The target is a helix-turn-helix family protein from Clostridium.

Target sequence: MHKNIEAEQRKIDKEVESLQQMKAALNKEIDNINSIIAENLKTLRTERNLNLGQLAKLSDISKVMLSQIEKGDTNPTINTLWKIAKGLKVLYISLLEQKNMILML

Starting binder sequence: PSEELKKAYKKIKKAAKKGDTKEVERLARSAVVSAYYSGGQEGQEFINELWKAIDNDEKYLKRKLSGEEEEEES

Every structure and every effect on binding described here comes from computation, and none has been measured in an experiment.

## Round 1: Y9M

If Y9M is applied to the binder, binding is predicted to go down. In the binder's first helix, Y9 rests against target M22, whereas methionine finds no lasting partner. Binder A16 also loses touch with M22, so poorer cover for this hydrophobic side chain is a likely cause. The starting sequence remains the working design.

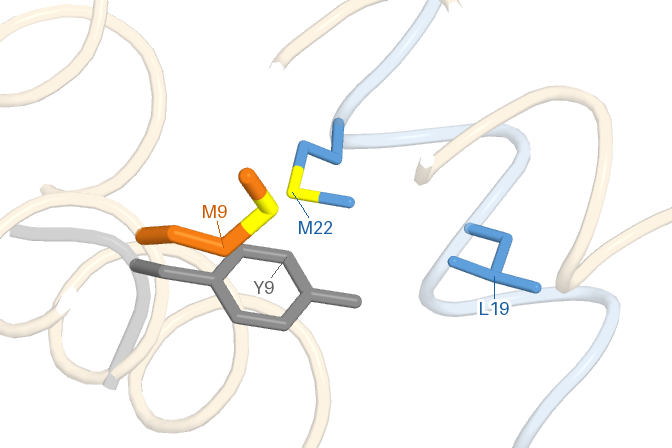
Y9M beside target L19 and M22, with the old side chain in gray, the new one in orange and target residues in blue. Here and below, any dashes link polar atoms that lie close in one sampled model; only those that persist from model to model count as bonds in the text.

## Round 2: Y36R

With Y36R, binding is expected to decrease relative to the working design. Y36, in the binder's second helix, lies against target I33 and L81 and hydrogen bonds to target N75. Arginine adds hydrogen bonds to target N34 and the P76 backbone but gives up L81, and the backbone hydrogen bond between binder G39 and target W82 disappears. Extra polar contacts seem a poor exchange for an aromatic ring among hydrophobic residues, and Y36 stays.

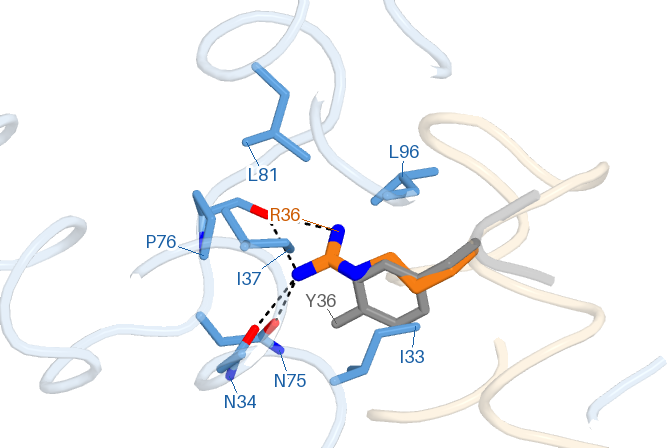
Y36R among target I33, N34, N75, P76 and L81.

## Round 3: A16W + K17L

This round tries A16W + K17L; modelled binding drops sharply. Tryptophan keeps the alanine's contacts with target S18 and M22 and also reaches L19. Next door, the salt bridge from binder K17 to target E15 is gone, and leucine makes no stable contact in its place. The bulky ring may disturb how the first helix sits, but the two effects cannot be separated here. The pair is discarded.

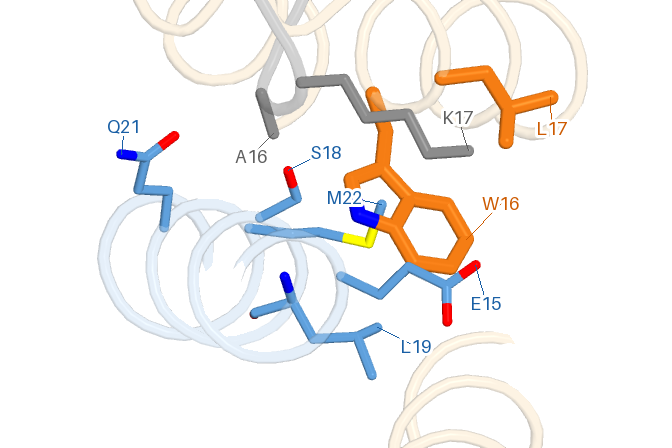
A16W + K17L facing target E15, S18, L19 and M22.

## Round 4: V32E + G40I

If V32E + G40I is applied, predicted binding falls steeply. Binder V32 sits in the second helix against target E29 and I30, while G40, in the following loop, only grazes target I78. The variant cannot be placed reliably on the target, so its contacts are unknown. Glutamate might be repelled by target E29, and isoleucine might strain a loop that relies on glycine's flexibility. Neither is kept.

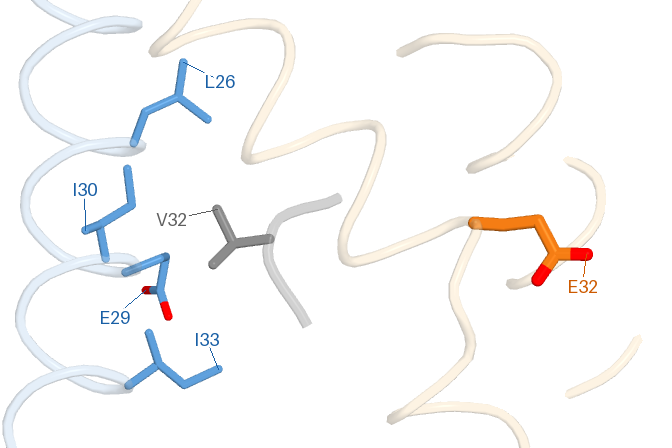
V32E laid onto the earlier design's pose, near target L26, E29, I30 and I33.

## Round 5: R29K + Y36Q

Once R29K + Y36Q is introduced, binding is expected to decrease greatly. Lysine still touches target E29 but lacks the arginine's salt bridge. Glutamine keeps the backbone hydrogen bond to target Y92 and touches L96, yet loses the tyrosine's contacts with target I33, L81 and N75. This fits the preference for a ring suggested by round 2, although either substitution could contribute. The working design is unchanged.

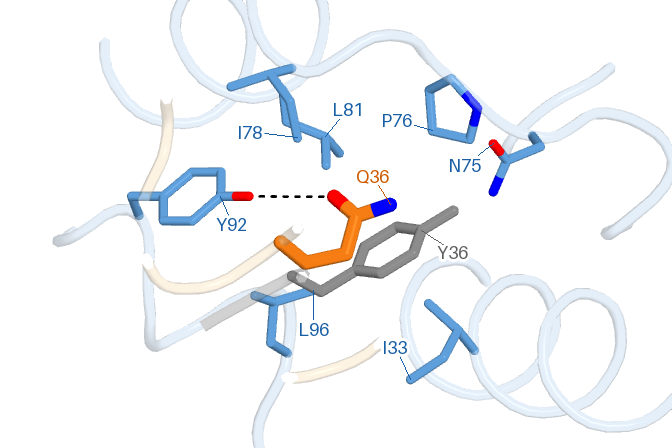
Y36Q with target I33, N75, L81, Y92 and L96.

## Round 6: V32N

Next comes V32N; predicted binding drops sharply. As in round 4, no trustworthy bound arrangement emerges, and this time position 32 alone is responsible. Asparagine is close to valine in size but polar, which suggests that the surface around target I30 needs a nonpolar partner. The substitution is set aside.

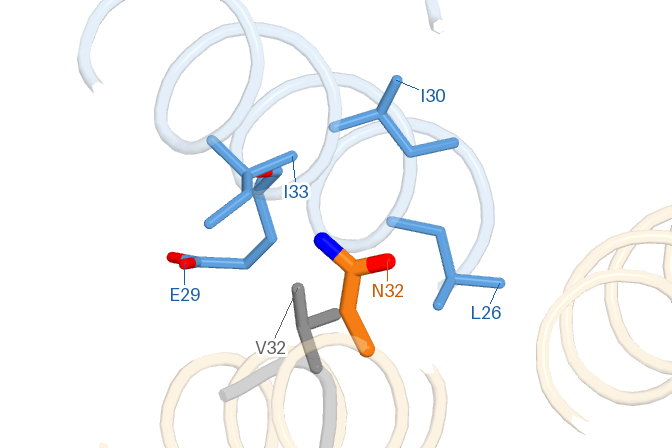
V32N near target L26, E29, I30 and I33.

## Round 7: A35W + K62Q

If the binder takes A35W + K62Q, binding is predicted to go far down. Binder A35 only brushes target I78, and the much larger tryptophan gains no stable contact, while glutamine at 62 settles against target V16. Elsewhere, binder V32 loses target I30 and binder D57 loses target L19. A ring that fits poorly could be shifting the helices, though it is not tested alone. Both substitutions are dropped.

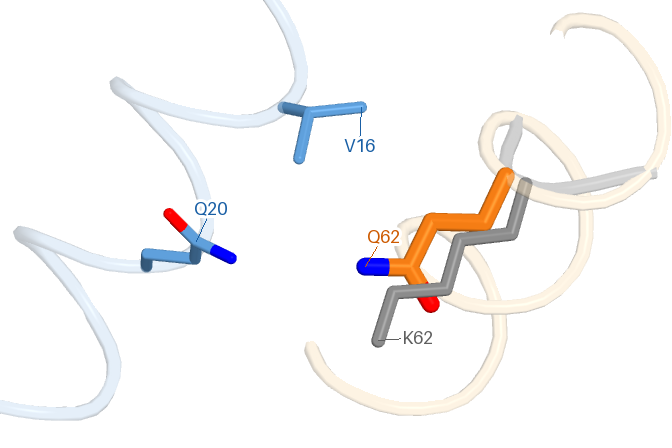
K62Q beside target V16 and Q20.

## Round 8: K17L + V32I

With K17L + V32I, binding is expected to increase relative to the working design. Isoleucine keeps the valine's contacts with target E29 and I30 and extends to L26. Leucine trades the salt bridge to target E15 for packing against E15 and S18.

A slightly larger hydrophobic residue at 32 plausibly fills a site where polar ones fared badly, but the gain belongs to the pair. K17L also appeared in round 3, a reminder that one combination cannot settle a substitution's worth. Both enter the working design.

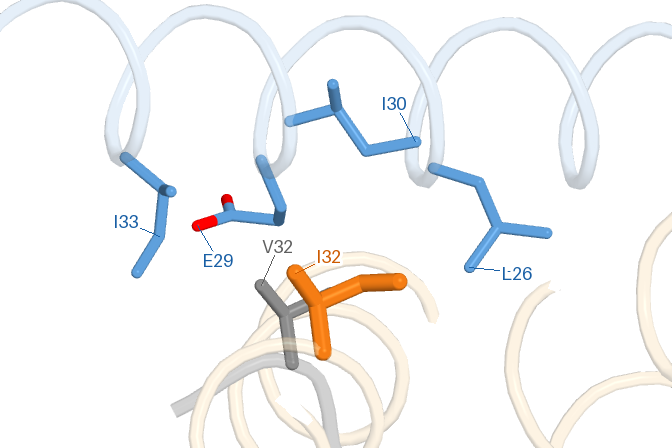
V32I against target L26, E29, I30 and I33.

## Round 9: W51L

This round tries W51L; modelled binding rises. In the binder's third helix, tryptophan spans target K23, L26 and N27, whereas leucine touches only L26. Meanwhile, binder K13 gains a salt bridge to target E15 and binder I54 reaches target L19, although binder Y36 loses its hydrogen bond to target N75 and binder L61 leaves L19. The smaller side chain may let the helices seat better overall. W51L joins the working design.

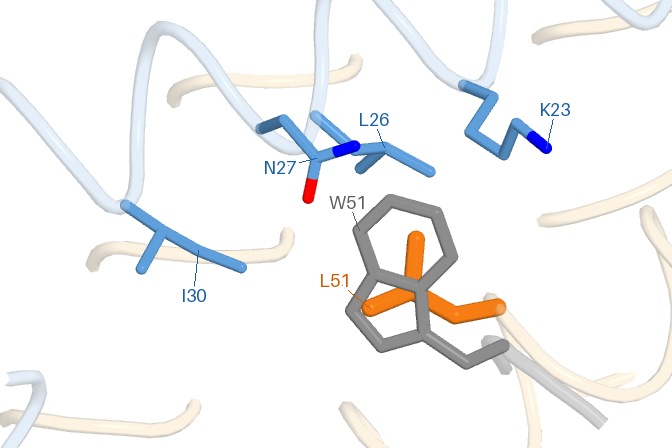
W51L beside target K23, L26, N27 and I30.

## Round 10: K13M + D57N

If K13M + D57N is applied, predicted binding stays about flat. Methionine gives up the salt bridge to target E15 but lies along target E15, S18, L19 and M22. Asparagine touches L19 just as aspartate does. Broader packing appears to balance the lost charge pair, and the working design stays as it is.

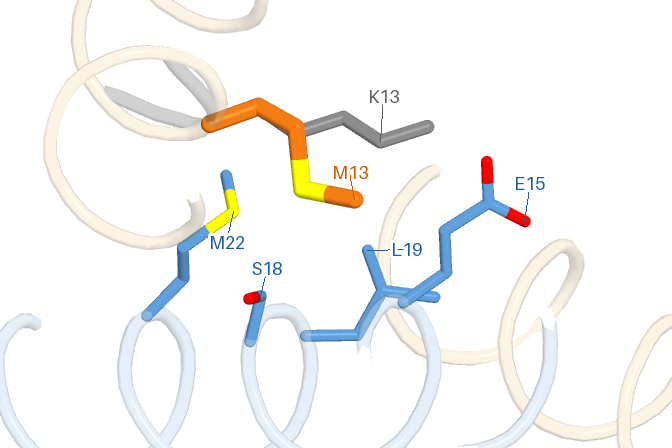
K13M facing target E15, S18, L19 and M22.

## Round 11: K22E

With K22E, binding is expected to stay level with the working design. Neither lysine nor glutamate at this position in the binder's second helix has a lasting contact with the target, which probably explains why reversing the charge matters so little. K22 is retained.

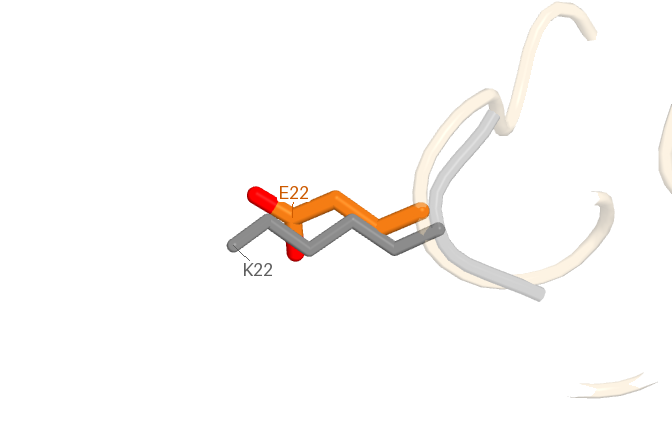
K22E, with no target residue close enough to be drawn.

## Round 12: L17A + Q44N

Next comes L17A + Q44N; computed binding drops. Alanine loses the leucine's packing and only skims target S18, and binder K13 no longer packs against target E15. Asparagine keeps the glutamine's contact with target T77 and its hydrogen bond to the I78 backbone. The visible losses thus lie in the first helix, but the shorter side chain at 44 may also matter. Neither substitution is carried forward.

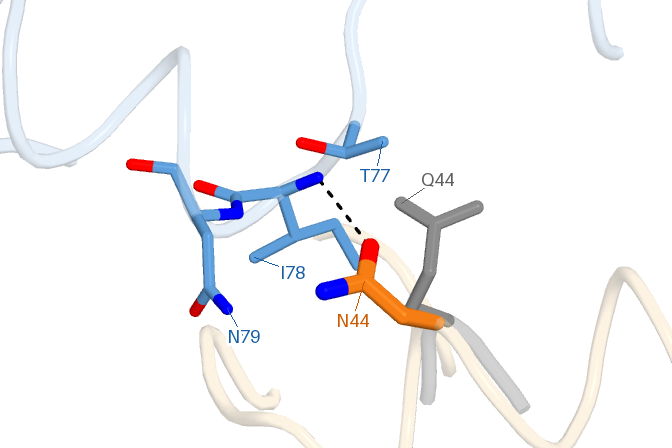
Q44N near target T77, I78 and N79.

## Round 13: L17V + L51M

If the binder takes L17V + L51M, binding is predicted to stay roughly flat. Valine makes only glancing contact with target S18, while methionine keeps target L26 and adds K23. Either the packing of binder L17 is dispensable or methionine makes up for it, so round 12 cannot safely be blamed on position 17 alone. Both leucines stay.

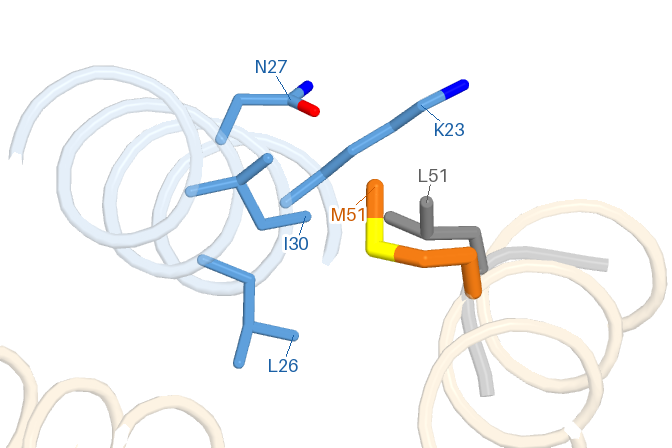
L51M beside target K23, L26, N27 and I30.

## Round 14: K13M + E25A

Once K13M + E25A is introduced, binding is expected to remain about level. Methionine again exchanges the salt bridge to target E15 for added packing against target S18 and L19. Binder E25 is only marginally in reach of target K28 and E29, so alanine probably removes little. The result echoes round 10, and the pair is not adopted.

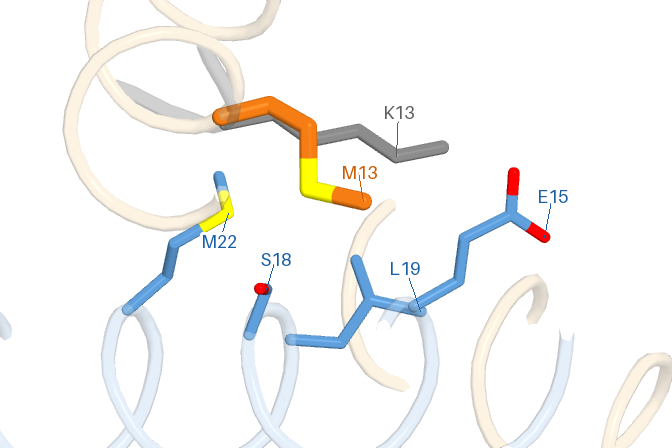
K13M alongside target E15, S18, L19 and M22.

## Round 15: Q44T

This round tries Q44T; modelled binding drops. Threonine preserves the hydrogen bond to the backbone of target I78 but no longer rests on T77, and the backbone hydrogen bond from binder G39 to target W82 is lost. Together with round 12, this hints that glutamine's length helps position this end of the third helix. Q44 stays.

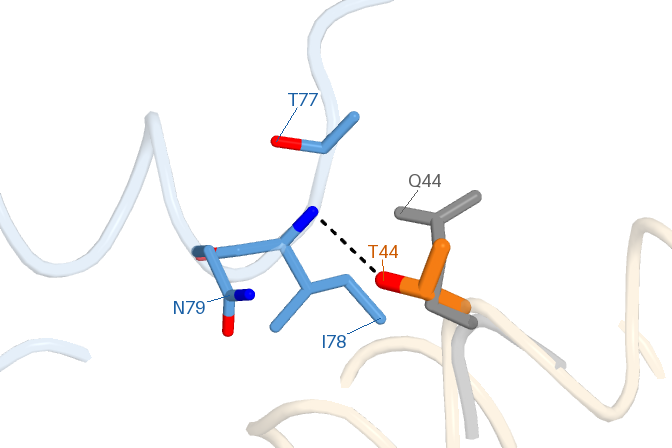
Q44T near target T77, I78 and N79.

## Round 16: L61I

If L61I is applied, predicted binding hardly moves. Isoleucine keeps target I12, E15 and V16 and adds L19. However, binder K64 loses target I12, and binder D57 comes close to the similarly charged target E15. These changes may cancel, and the working design keeps leucine.

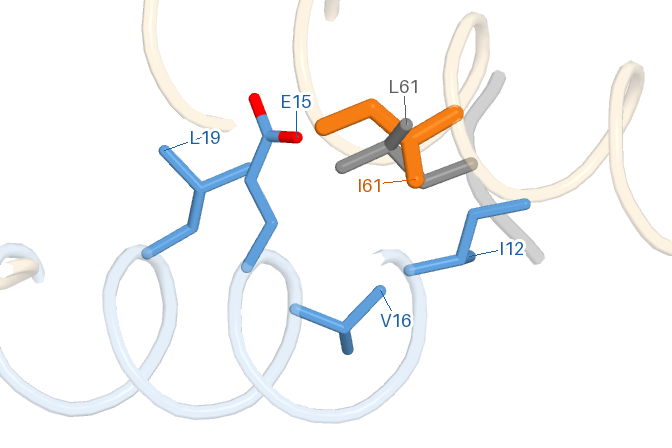
L61I against target I12, E15, V16 and L19.

## Round 17: K11E + Y37R

With K11E + Y37R, binding is expected to match that of the working design. Binder position 11 has no persistent target contact with either charge. Arginine at 37 loses target L96 but still leans on I93, presumably through its hydrocarbon stem. This tyrosine seems easier to replace than its neighbor Y36, but the pair is not taken up.

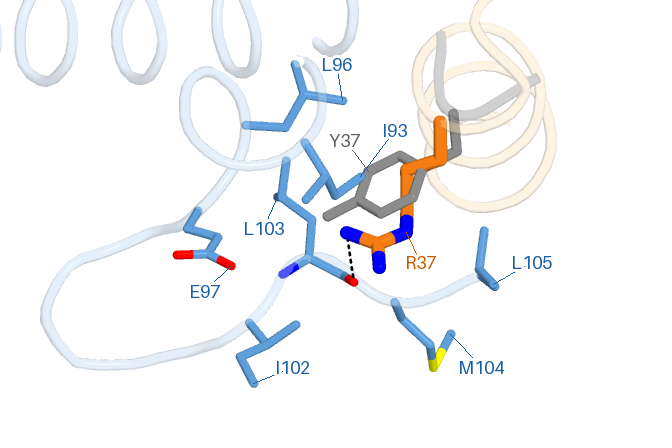
Y37R near target I93, L96 and E97.

## Round 18: T21G + D55E

Next comes T21G + D55E; computed binding holds steady. Glycine removes the hydrogen bond to target Q21, and glutamate lies against target K23 without the aspartate's salt bridge. These polar contacts may be worth little because water competes for them. The working design is unchanged.

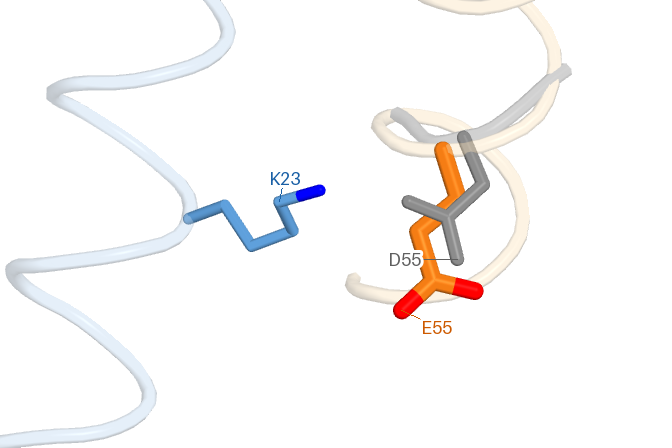
D55E beside target K23.

## Round 19: E58M

If E58M is applied, binding is predicted to stay flat. Glutamate hydrogen bonds to target Q20 and forms a salt bridge with target K23, whereas methionine packs against target L19 and Q20. As at binder position 13, nonpolar contact appears to replace a charge pair at about equal value. E58 is retained.

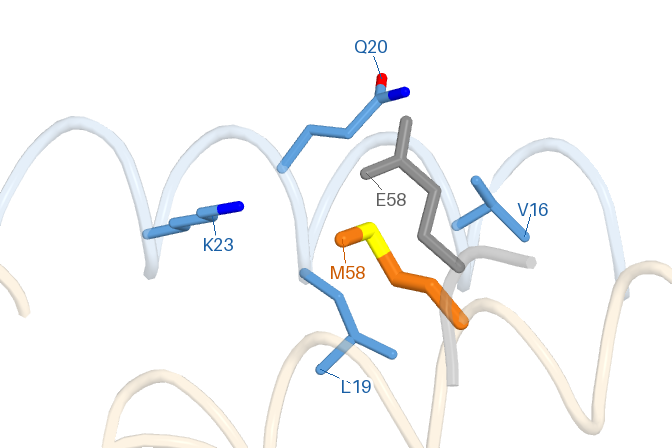
E58M among target V16, L19, Q20 and K23.

## The resulting design

The best design overall carries K17L + V32I + W51L and is predicted to bind better than the start, with a confidently modelled interface.

Final binder sequence: PSEELKKAYKKIKKAALKGDTKEVERLARSAIVSAYYSGGQEGQEFINELLKAIDNDEKYLKRKLSGEEEEEES

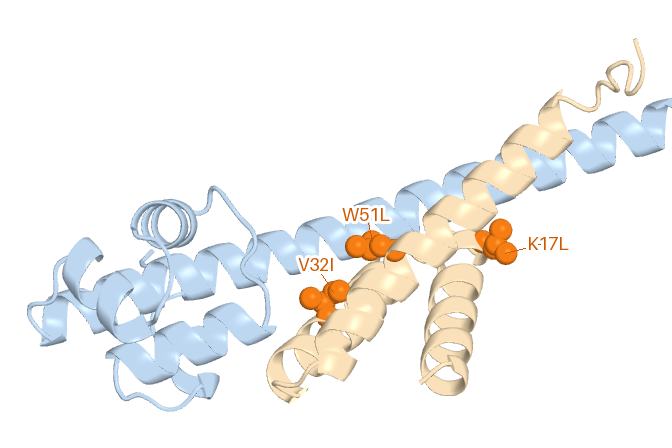
The whole final complex, with the target in pale blue, the binder in pale orange and the side chains of K17L + V32I + W51L as orange spheres.

## What this target wants from a binder

The predictions favor hydrophobic cover along the target helix that carries L19, M22, L26, I30 and I33. Binder position 32 does best with an aliphatic residue, with isoleucine in the best design. Tyrosine is preferred at 9, against target M22, and at 36, against target I33 and L81. At 51, leucine against target L26 is favored over tryptophan, even though it touches less. Glutamine is preferred at 44, where it meets target T77 and the I78 backbone. Leucine suits 17, although the evidence comes only from paired substitutions.

There appears to be more freedom at binder positions 11, 13, 21, 22, 25, 37, 55, 57, 58 and 61, where the substitutions tried, many in pairs, leave predicted binding about level. At 13 and 58, either a salt bridge or methionine packing serves.

The predictions argue against polar or charged residues at 32 and against replacing the rings at 9 and 36 or shortening Q44. With less certainty, since each came in a pair, they also disfavor tryptophan in place of binder A16 or A35 and loss of the salt bridge between binder R29 and target E29.